# Shaping a minibinder against a DUF5518 domain-containing protein

The target is a DUF5518 domain-containing protein from unclassified Halobacteriales, possibly a single domain of it: MIDRNAVLVGTVLEIELCVTAGGVSTEFVRDVPWFGAIALTSFGLFGGGVAGGLVGGSRRTQAIHGGLAGTVGGFVFATWLYYTLVANVYLGAFYGLAYAIATVGIPPAFAAQYNALLPIAFGVGAVSLYAVEGAVAGALVPPEWITPPPFYPS

The starting binder has 69 residues: DKKEELEFFIDIHATALYYLILFFLGFALIEAYLNGDITEEEAKKKFKEGKKELIEILEEVVKELKEKL

Computed backbone of the complex, before any changes:
Amino acid sequence: MIDRNAVLVGTVLEIELCVTAGGVSTEFVRDVPWFGAIALTSFGLFGGGVAGGLVGGSRRTQAIHGGLAGTVGGFVFATWLYYTLVANVYLGAFYGLAYAIATVGIPPAFAAQYNALLPIAFGVGAVSLYAVEGAVAGALVPPEWITPPPFYPS
Amino acid sequence: DKKEELEFFIDIHATALYYLILFFLGFALIEAYLNGDITEEEAKKKFKEGKKELIEILEEVVKELKEKL
Repeated sequence: MIDRNAVLVGTVLEIELCVTAGGVSTEFVRDVPWFGAIALTSFGLFGGGVAGGLVGGSRRTQAIHGGLAGTVGGFVFATWLYYTLVANVYLGAFYGLAYAIATVGIPPAFAAQYNALLPIAFGVGAVSLYAVEGAVAGALVPPEWITPPPFYPS
Repeated sequence: DKKEELEFFIDIHATALYYLILFFLGFALIEAYLNGDITEEEAKKKFKEGKKELIEILEEVVKELKEKL
């Protein structure tokens, strides 16, 4: 019993947030790189919360829809992160996230041995992060906070 | 039918845009409150009024887009 419309809205919201974050001046983000990392890694909460709030019902139903929105939007985020890491294309907030990843200090020998797999691992982590964030936010959001606008299809 | 699919597309994206704009409006009002520029009551009133205005604007945009289908 999946409310497709709620999941789609949450997913599109996450995509819009990522696109907006990628459009922020990279020069600005270089001064505050961790802000970009925190923002990008948090967008699963917003999309998942909106999806959960729009579907309503039991907390479990809300969590499932939040997690689905987080998973789908997370795939888009992970694809973008993958290209950031592989092609070295640092746009806006994605520069800050790449900076944060570099600061973690992955051992050079390990990174050299698993060079091709690390961006994939971070992509899988990104999808998982958004899915978990979406499920948690979906489960916790009071549905009365998310009042659908009149043009929301129902 | 393609017209029905495009109307659905418009509705979904307008709904997502509504929440995106409310997110930024909420952030701006919280910042103004923390800076001491407005009271909590003023922030709540401005958010409620802004939400109503946003719905009116987006309803008109959605209507105009659907008329062009």

The target site has a largely hydrophobic helical face, including L8, V9, V12, L13, L17, F46, V50 and L54, with polar N5, E16 and T20 alongside. Next to it runs a proline-rich loop, I146 to P153. The binder's first helix lies across both regions, and its second meets the loop.

All structures and binding outcomes here are computed, not measured. Each trial is compared with the parent, the best design up to that point.

## Y19->V

Binder Y19, in the first helix, packs against target V9, L13, V50, L54, I146 and P149 and hydrogen-bonds to the T147 backbone. Does Y19->V give better predicted affinity than the parent has?

No, far poorer. Valine keeps only target V50, L54 and I146, and other binder residues shift their contacts. It is probably too small to fill the space between the target's helices and loop.

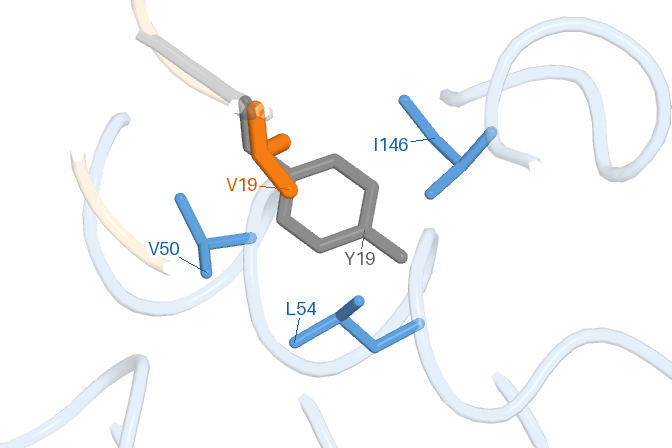
Y19->V near target V50, L54 and I146, with the old binder laid onto the new pose, the old side chain gray, the new one orange and target residues blue. Only one of the repeated predictions is pictured each time, with dashes for its possible hydrogen bonds; the description keeps to bonds found in a majority of the models.

## F8->S and A14->R

Binder F8 rests on target R4, N5, L8 and P153, and binder A14 on target F151. Does this variant represent an improvement in predicted binding?

No, it is neither better nor worse. Serine only grazes target P153, while arginine keeps the F151 contact. The ring at position 8 seems dispensable, unless arginine compensates.

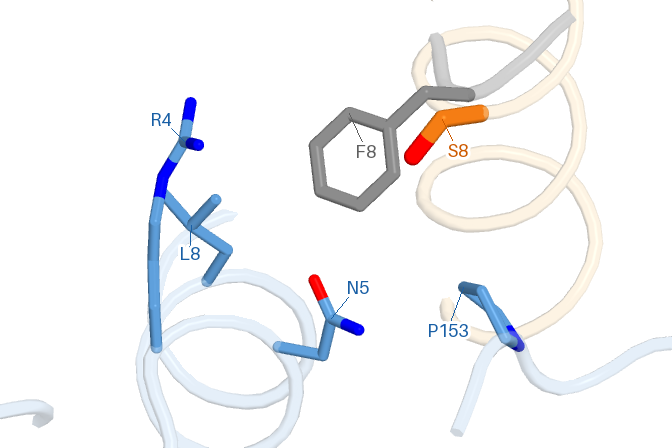
F8->S beside target R4, N5, L8 and P153.

## I55->F

Binder I55, in the second helix, touches target P150. Gain, loss or no change from I55->F?

A predicted loss. Phenylalanine reaches target P149 as well as P150, but binder E59 loses target F151. The larger ring may disturb how this helix sits against the loop.

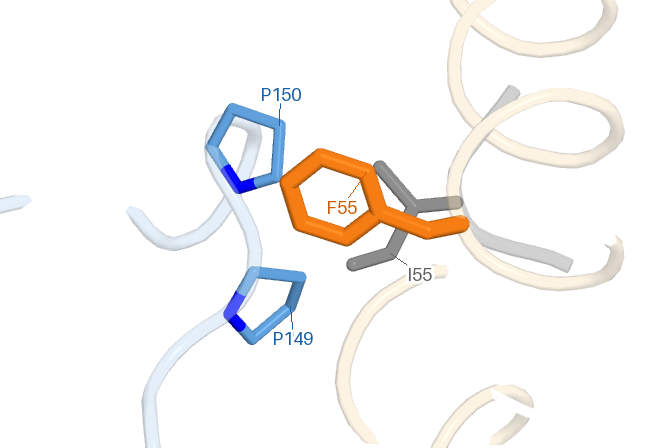
I55->F with target P149 and P150.

## D11->I and I12->L

Binder D11 touches target P153, and binder I12 packs against target N5, L8, V9 and P153. Is this pair of replacements deleterious to binding?

Yes, in the prediction. Isoleucine 11 meets target F151, and leucine 12 meets target L8, V9 and V12. Both lose target P153, as does binder F8. Releasing that end of the loop may be the cost, though neither replacement is tested alone.

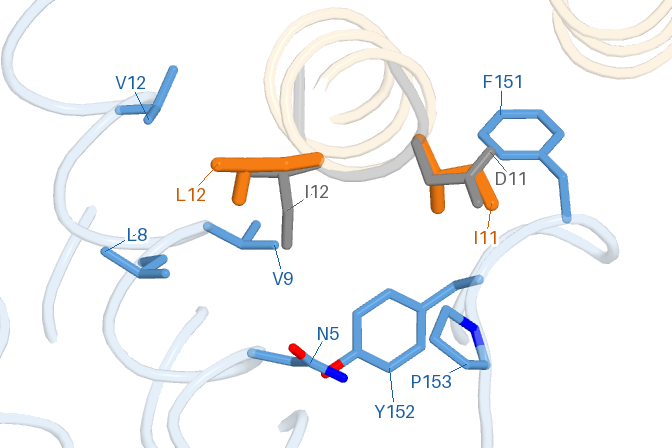
D11->I and I12->L among target N5, L8, V9, V12, F151, Y152 and P153.

## A16->N and F23->W

Binder A16 sits against target V12 and L13, and binder F23 against target L17 and F46. How would you describe the impact of these replacements on binding?

Negative, by prediction. Asparagine hydrogen-bonds to target E16 and the L13 backbone, and tryptophan adds target F43, yet binder I12 loses target V9. Either larger side chain could be crowding the interface.

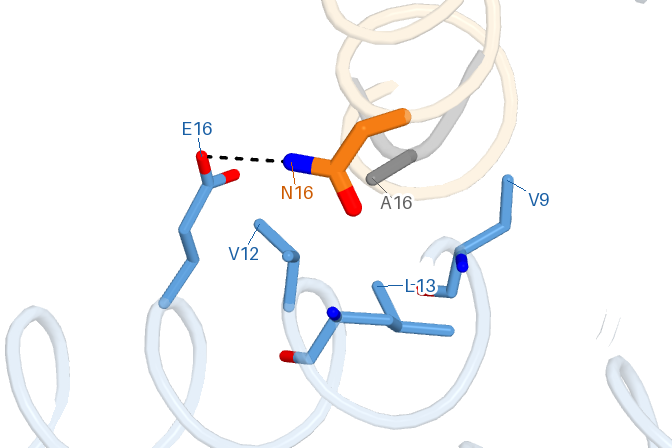
A16->N near target V9, V12, L13 and E16.

## L17->Y

Binder L17 only brushes target E16. Does L17->Y give better predicted affinity than the parent has?

No, about equal. Tyrosine also just brushes that glutamate, so its ring and hydroxyl apparently go unused.

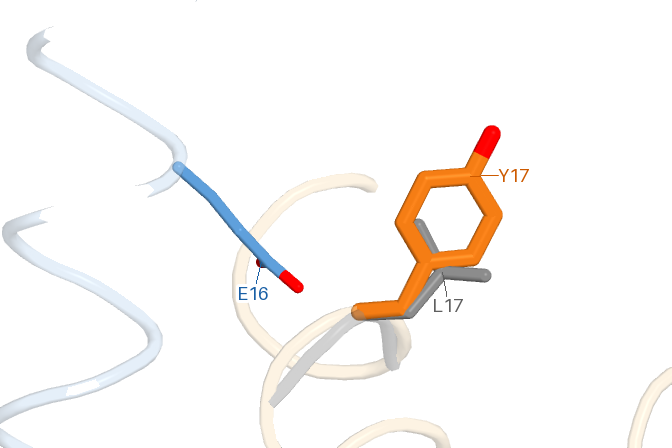
L17->Y beside target E16.

## L6->I and F23->Q

Binder L6 has no lasting target contact, while binder F23 packs against target L17 and F46. Is this variant an improvement?

No, predicted binding holds level. Isoleucine 6 stays uninvolved, and glutamine keeps only target F46, which binder F27 now also touches. That neighbor may make up for the missing ring.

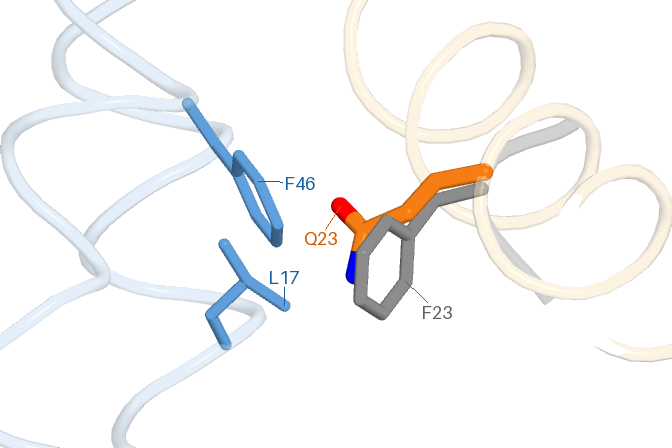
F23->Q with target L17 and F46.

## A14->M and Y19->W

Binder A14 touches target F151, and binder Y19 bridges the target's helices and loop. Gain, loss or no change from this pair?

No change is predicted. Methionine keeps target F151, which binder V62 now reaches too. Tryptophan contacts target L13, V50 and I146 without the T147 hydrogen bond. Its bulk plausibly fills space that valine could not.

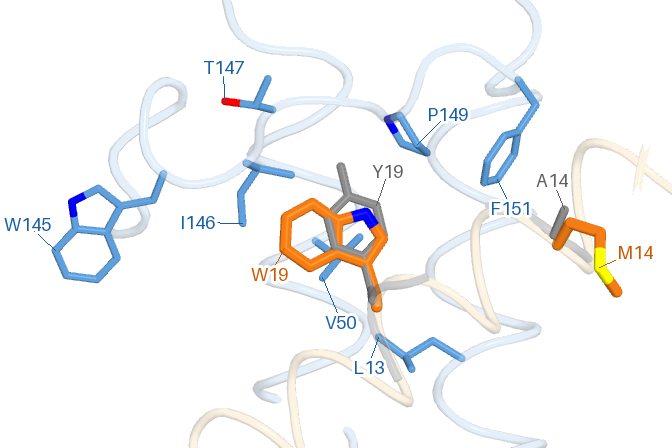
A14->M and Y19->W among target L13, V50, W145, I146, T147, P149 and F151.

## L20->N and F23->M

Binder L20 packs against target L13, E16 and L17, and binder F23 against target L17 and F46. Are these replacements deleterious?

No, they are predicted to be neutral. Asparagine keeps only target L13, while methionine keeps both of phenylalanine's partners. New contacts may offset the loss: binder F24 reaches target L17, and the backbone of binder L17 hydrogen-bonds to target E16.

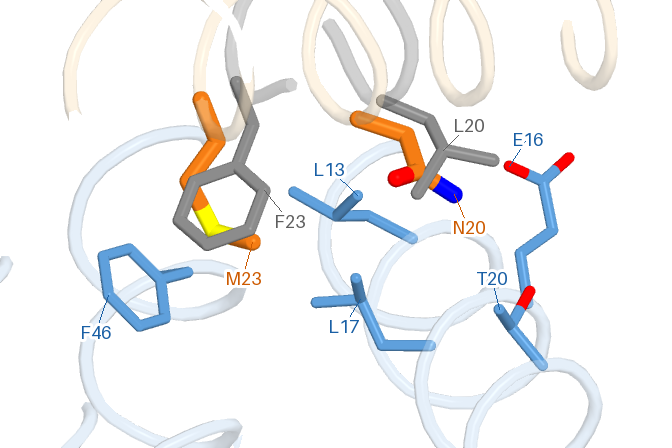
L20->N and F23->M near target L13, E16, L17, T20 and F46.

## Y19->F and E59->D

Binder Y19 hydrogen-bonds to the target's T147 backbone from its hydrophobic pocket, and binder E59 lies against target P150 and F151. What impact does this pair have on predicted binding?

Negligible, most likely. Phenylalanine loses the hydrogen bond and target L13 but keeps the other packing, and aspartate barely reaches target F151. Aromatic bulk at 19 appears to matter more than the hydroxyl.

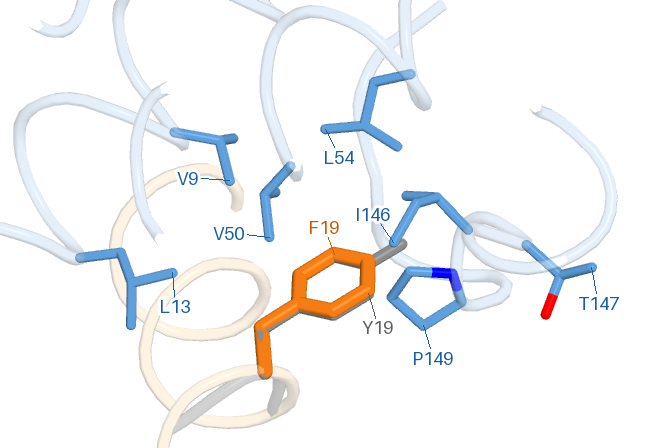
Y19->F among target V9, L13, V50, L54, I146, T147 and P149.

## D11->E

Binder D11 rests on target P153. Does D11->E give better predicted affinity than the parent has?

No, about the same. Glutamate preserves the charge and the contact, which may be why little changes, even though binder V62 picks up target F151.

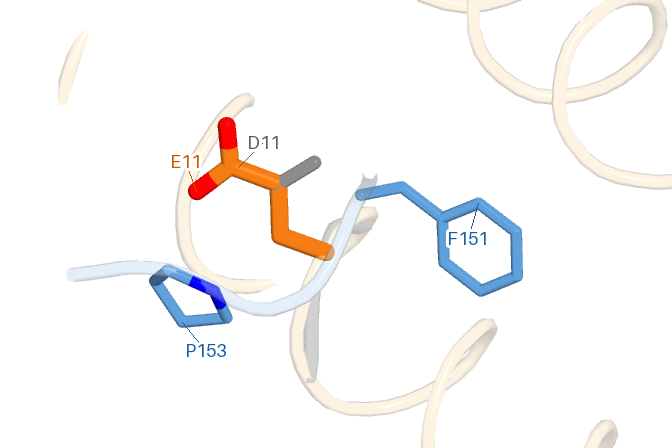
D11->E near target F151 and P153.

## L17->T

Binder L17 makes only glancing contact with target E16. Does the L17->T variant represent an improvement?

Yes, a predicted improvement. Threonine hydrogen-bonds to target E16 through both its side chain and its backbone. A short hydroxyl-bearing residue seems to meet the carboxylate where the longer tyrosine could not. This design becomes the parent.

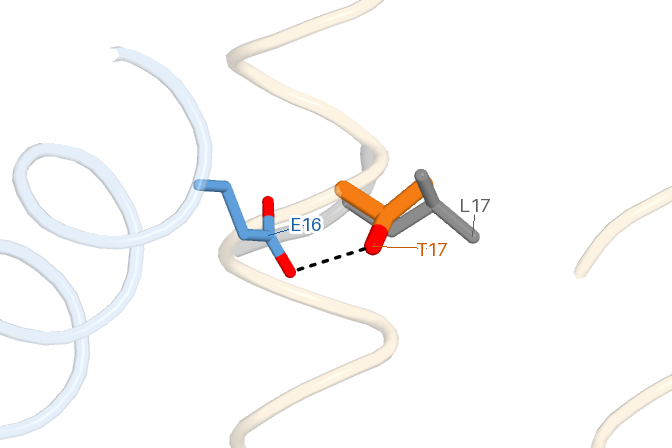
L17->T beside target E16.

## F8->Y and H13->K

In the new parent, binder F8 packs against target N5, L8 and P153, and binder H13 against target V12. Gain, loss or no change from this pair?

A predicted gain. Tyrosine keeps the packing and adds a hydrogen bond to target N5. Lysine trades target V12 for a salt bridge with E16, which binder L20 now also packs against. Either polar pairing could be responsible. Both replacements join T17 in the parent.

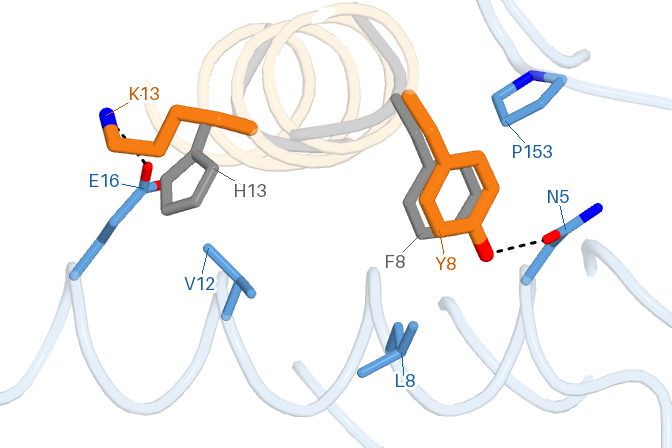
F8->Y and H13->K with target N5, L8, V12, E16 and P153.

## F9->A and L20->F

Binder F9 has no persistent target contact, and binder L20 touches target L13, E16 and L17. Are these replacements deleterious to predicted binding?

No, they are neutral, and the parent stands. Alanine stays uninvolved. Phenylalanine adds target T20, but binder F24 shifts from target T20 to L17, and binder T17 loses its backbone hydrogen bond. These changes may cancel.

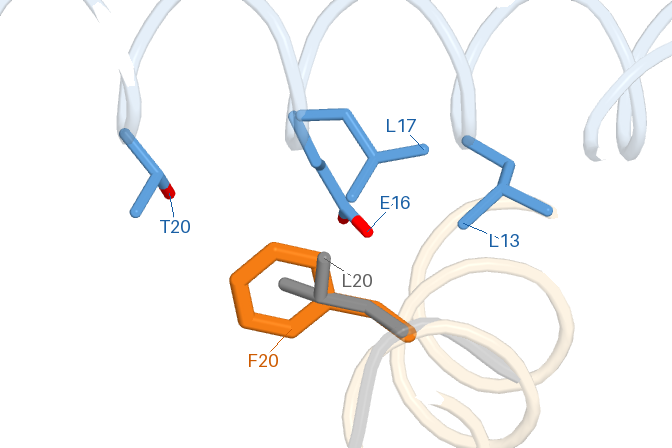
L20->F near target L13, E16, L17 and T20.

## D37->E

Binder D37 sits in the loop between the helices, without steady target contact. How would you describe the impact of D37->E?

The predicted effect is negligible, as fits a like-charged replacement that also stays off the target.

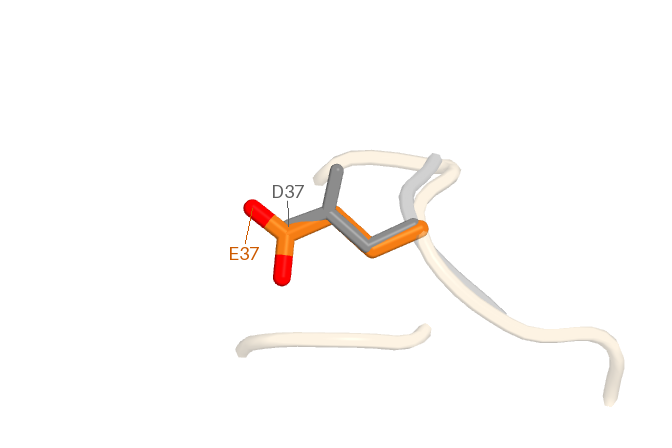
D37->E, with no target residue close enough to draw.

## A16->M and F23->I

Binder A16 faces target V12 and L13, and binder F23 faces target L17 and F46. Does this pair give better predicted affinity than the parent has?

No, poorer. Methionine extends to target E16, and isoleucine trades target L17 for L13. Binder K13 loses its salt bridge to E16, and binder T17 its backbone hydrogen bond. Since position 23 tolerates glutamine and methionine, crowding at 16 is the likelier cause, though it is never isolated.

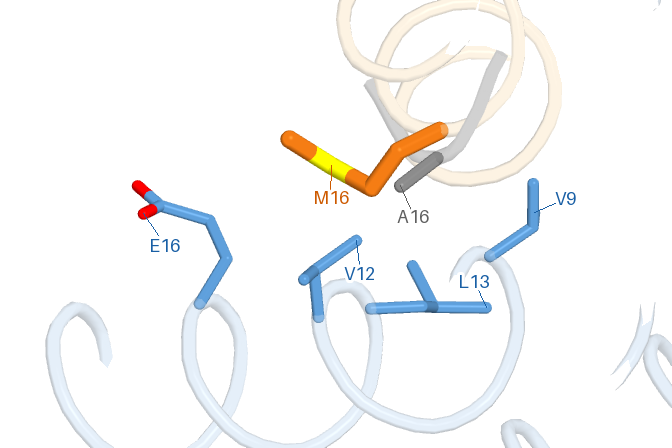
A16->M near target V9, V12, L13 and E16.

## K13->I and E59->M

Binder K13 forms a salt bridge with target E16, and binder E59 packs against target P150 and F151. Is this variant an improvement?

No, predicted binding is neither better nor worse. Isoleucine only skims target V12 and E16, while methionine keeps both loop contacts. Either the salt bridge contributes little or the more hydrophobic methionine makes up for it.

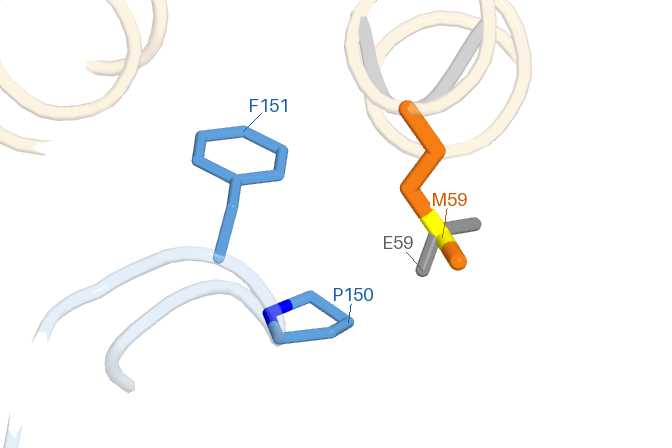
E59->M with target P150 and F151.

## A32->E

Binder A32, late in the first helix, makes no steady contact with the target. Gain, loss or no change from A32->E?

No predicted change. The added charge finds no target partner, presumably because it lies outside the interface.

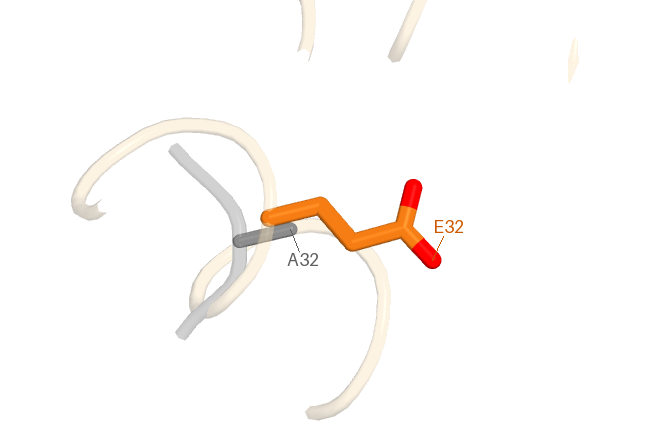
A32->E, with no target residue near enough to show.

## E40->K

Binder E40, in the second helix, also lacks a stable target contact. Is E40->K deleterious?

No, it is predicted to be neutral. Lysine likewise stays clear of the target, so the charge here probably matters little.

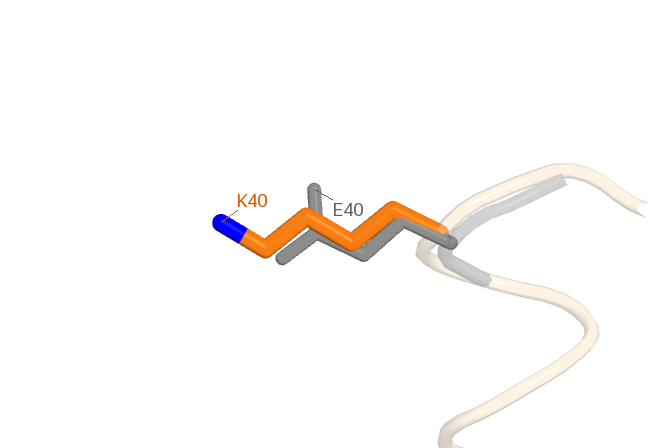
E40->K, with no target residue within drawing range.

## What this target wants from a binder

The best design carries F8->Y, H13->K and L17->T, and is predicted to bind better than the start, with a confidently modelled interface: DKKEELEYFIDIKATATYYLILFFLGFALIEAYLNGDITEEEAKKKFKEGKKELIEILEEVVKELKEKL

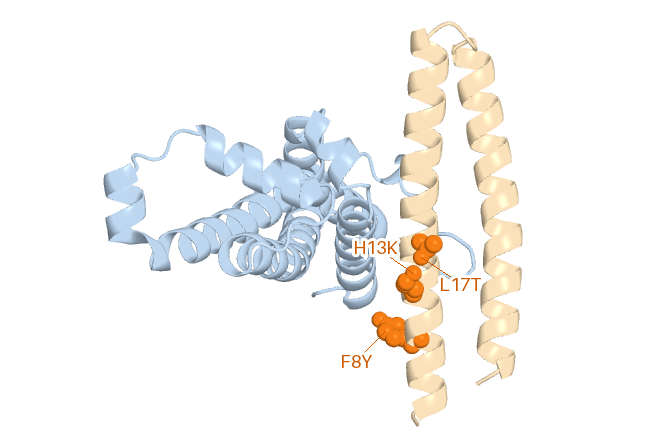
The final complex, with the target pale blue, the binder pale orange and side chains that differ from the start as orange spheres.

The predictions favor a large aromatic residue at binder position 19, between the target's helices and loop. Around it, binder I12, T15, A16, L20 and F23 cover the hydrophobic face, with some latitude at 20 and 23. Binder A14, Y18, I55, L58 and E59 line the loop, and an acidic residue at 11 keeps contact with target P153.

They also favor polar partners for the site's polar residues. The clearest case is threonine at binder 17, facing target E16. Tyrosine at 8, facing target N5, and lysine at 13, facing target E16, are supported only as a pair.

The predictions argue against valine at 19, phenylalanine at 55, the combination of D11->I and I12->L and, less certainly, anything larger than alanine at 16. Replacements away from the interface bring no predicted benefit.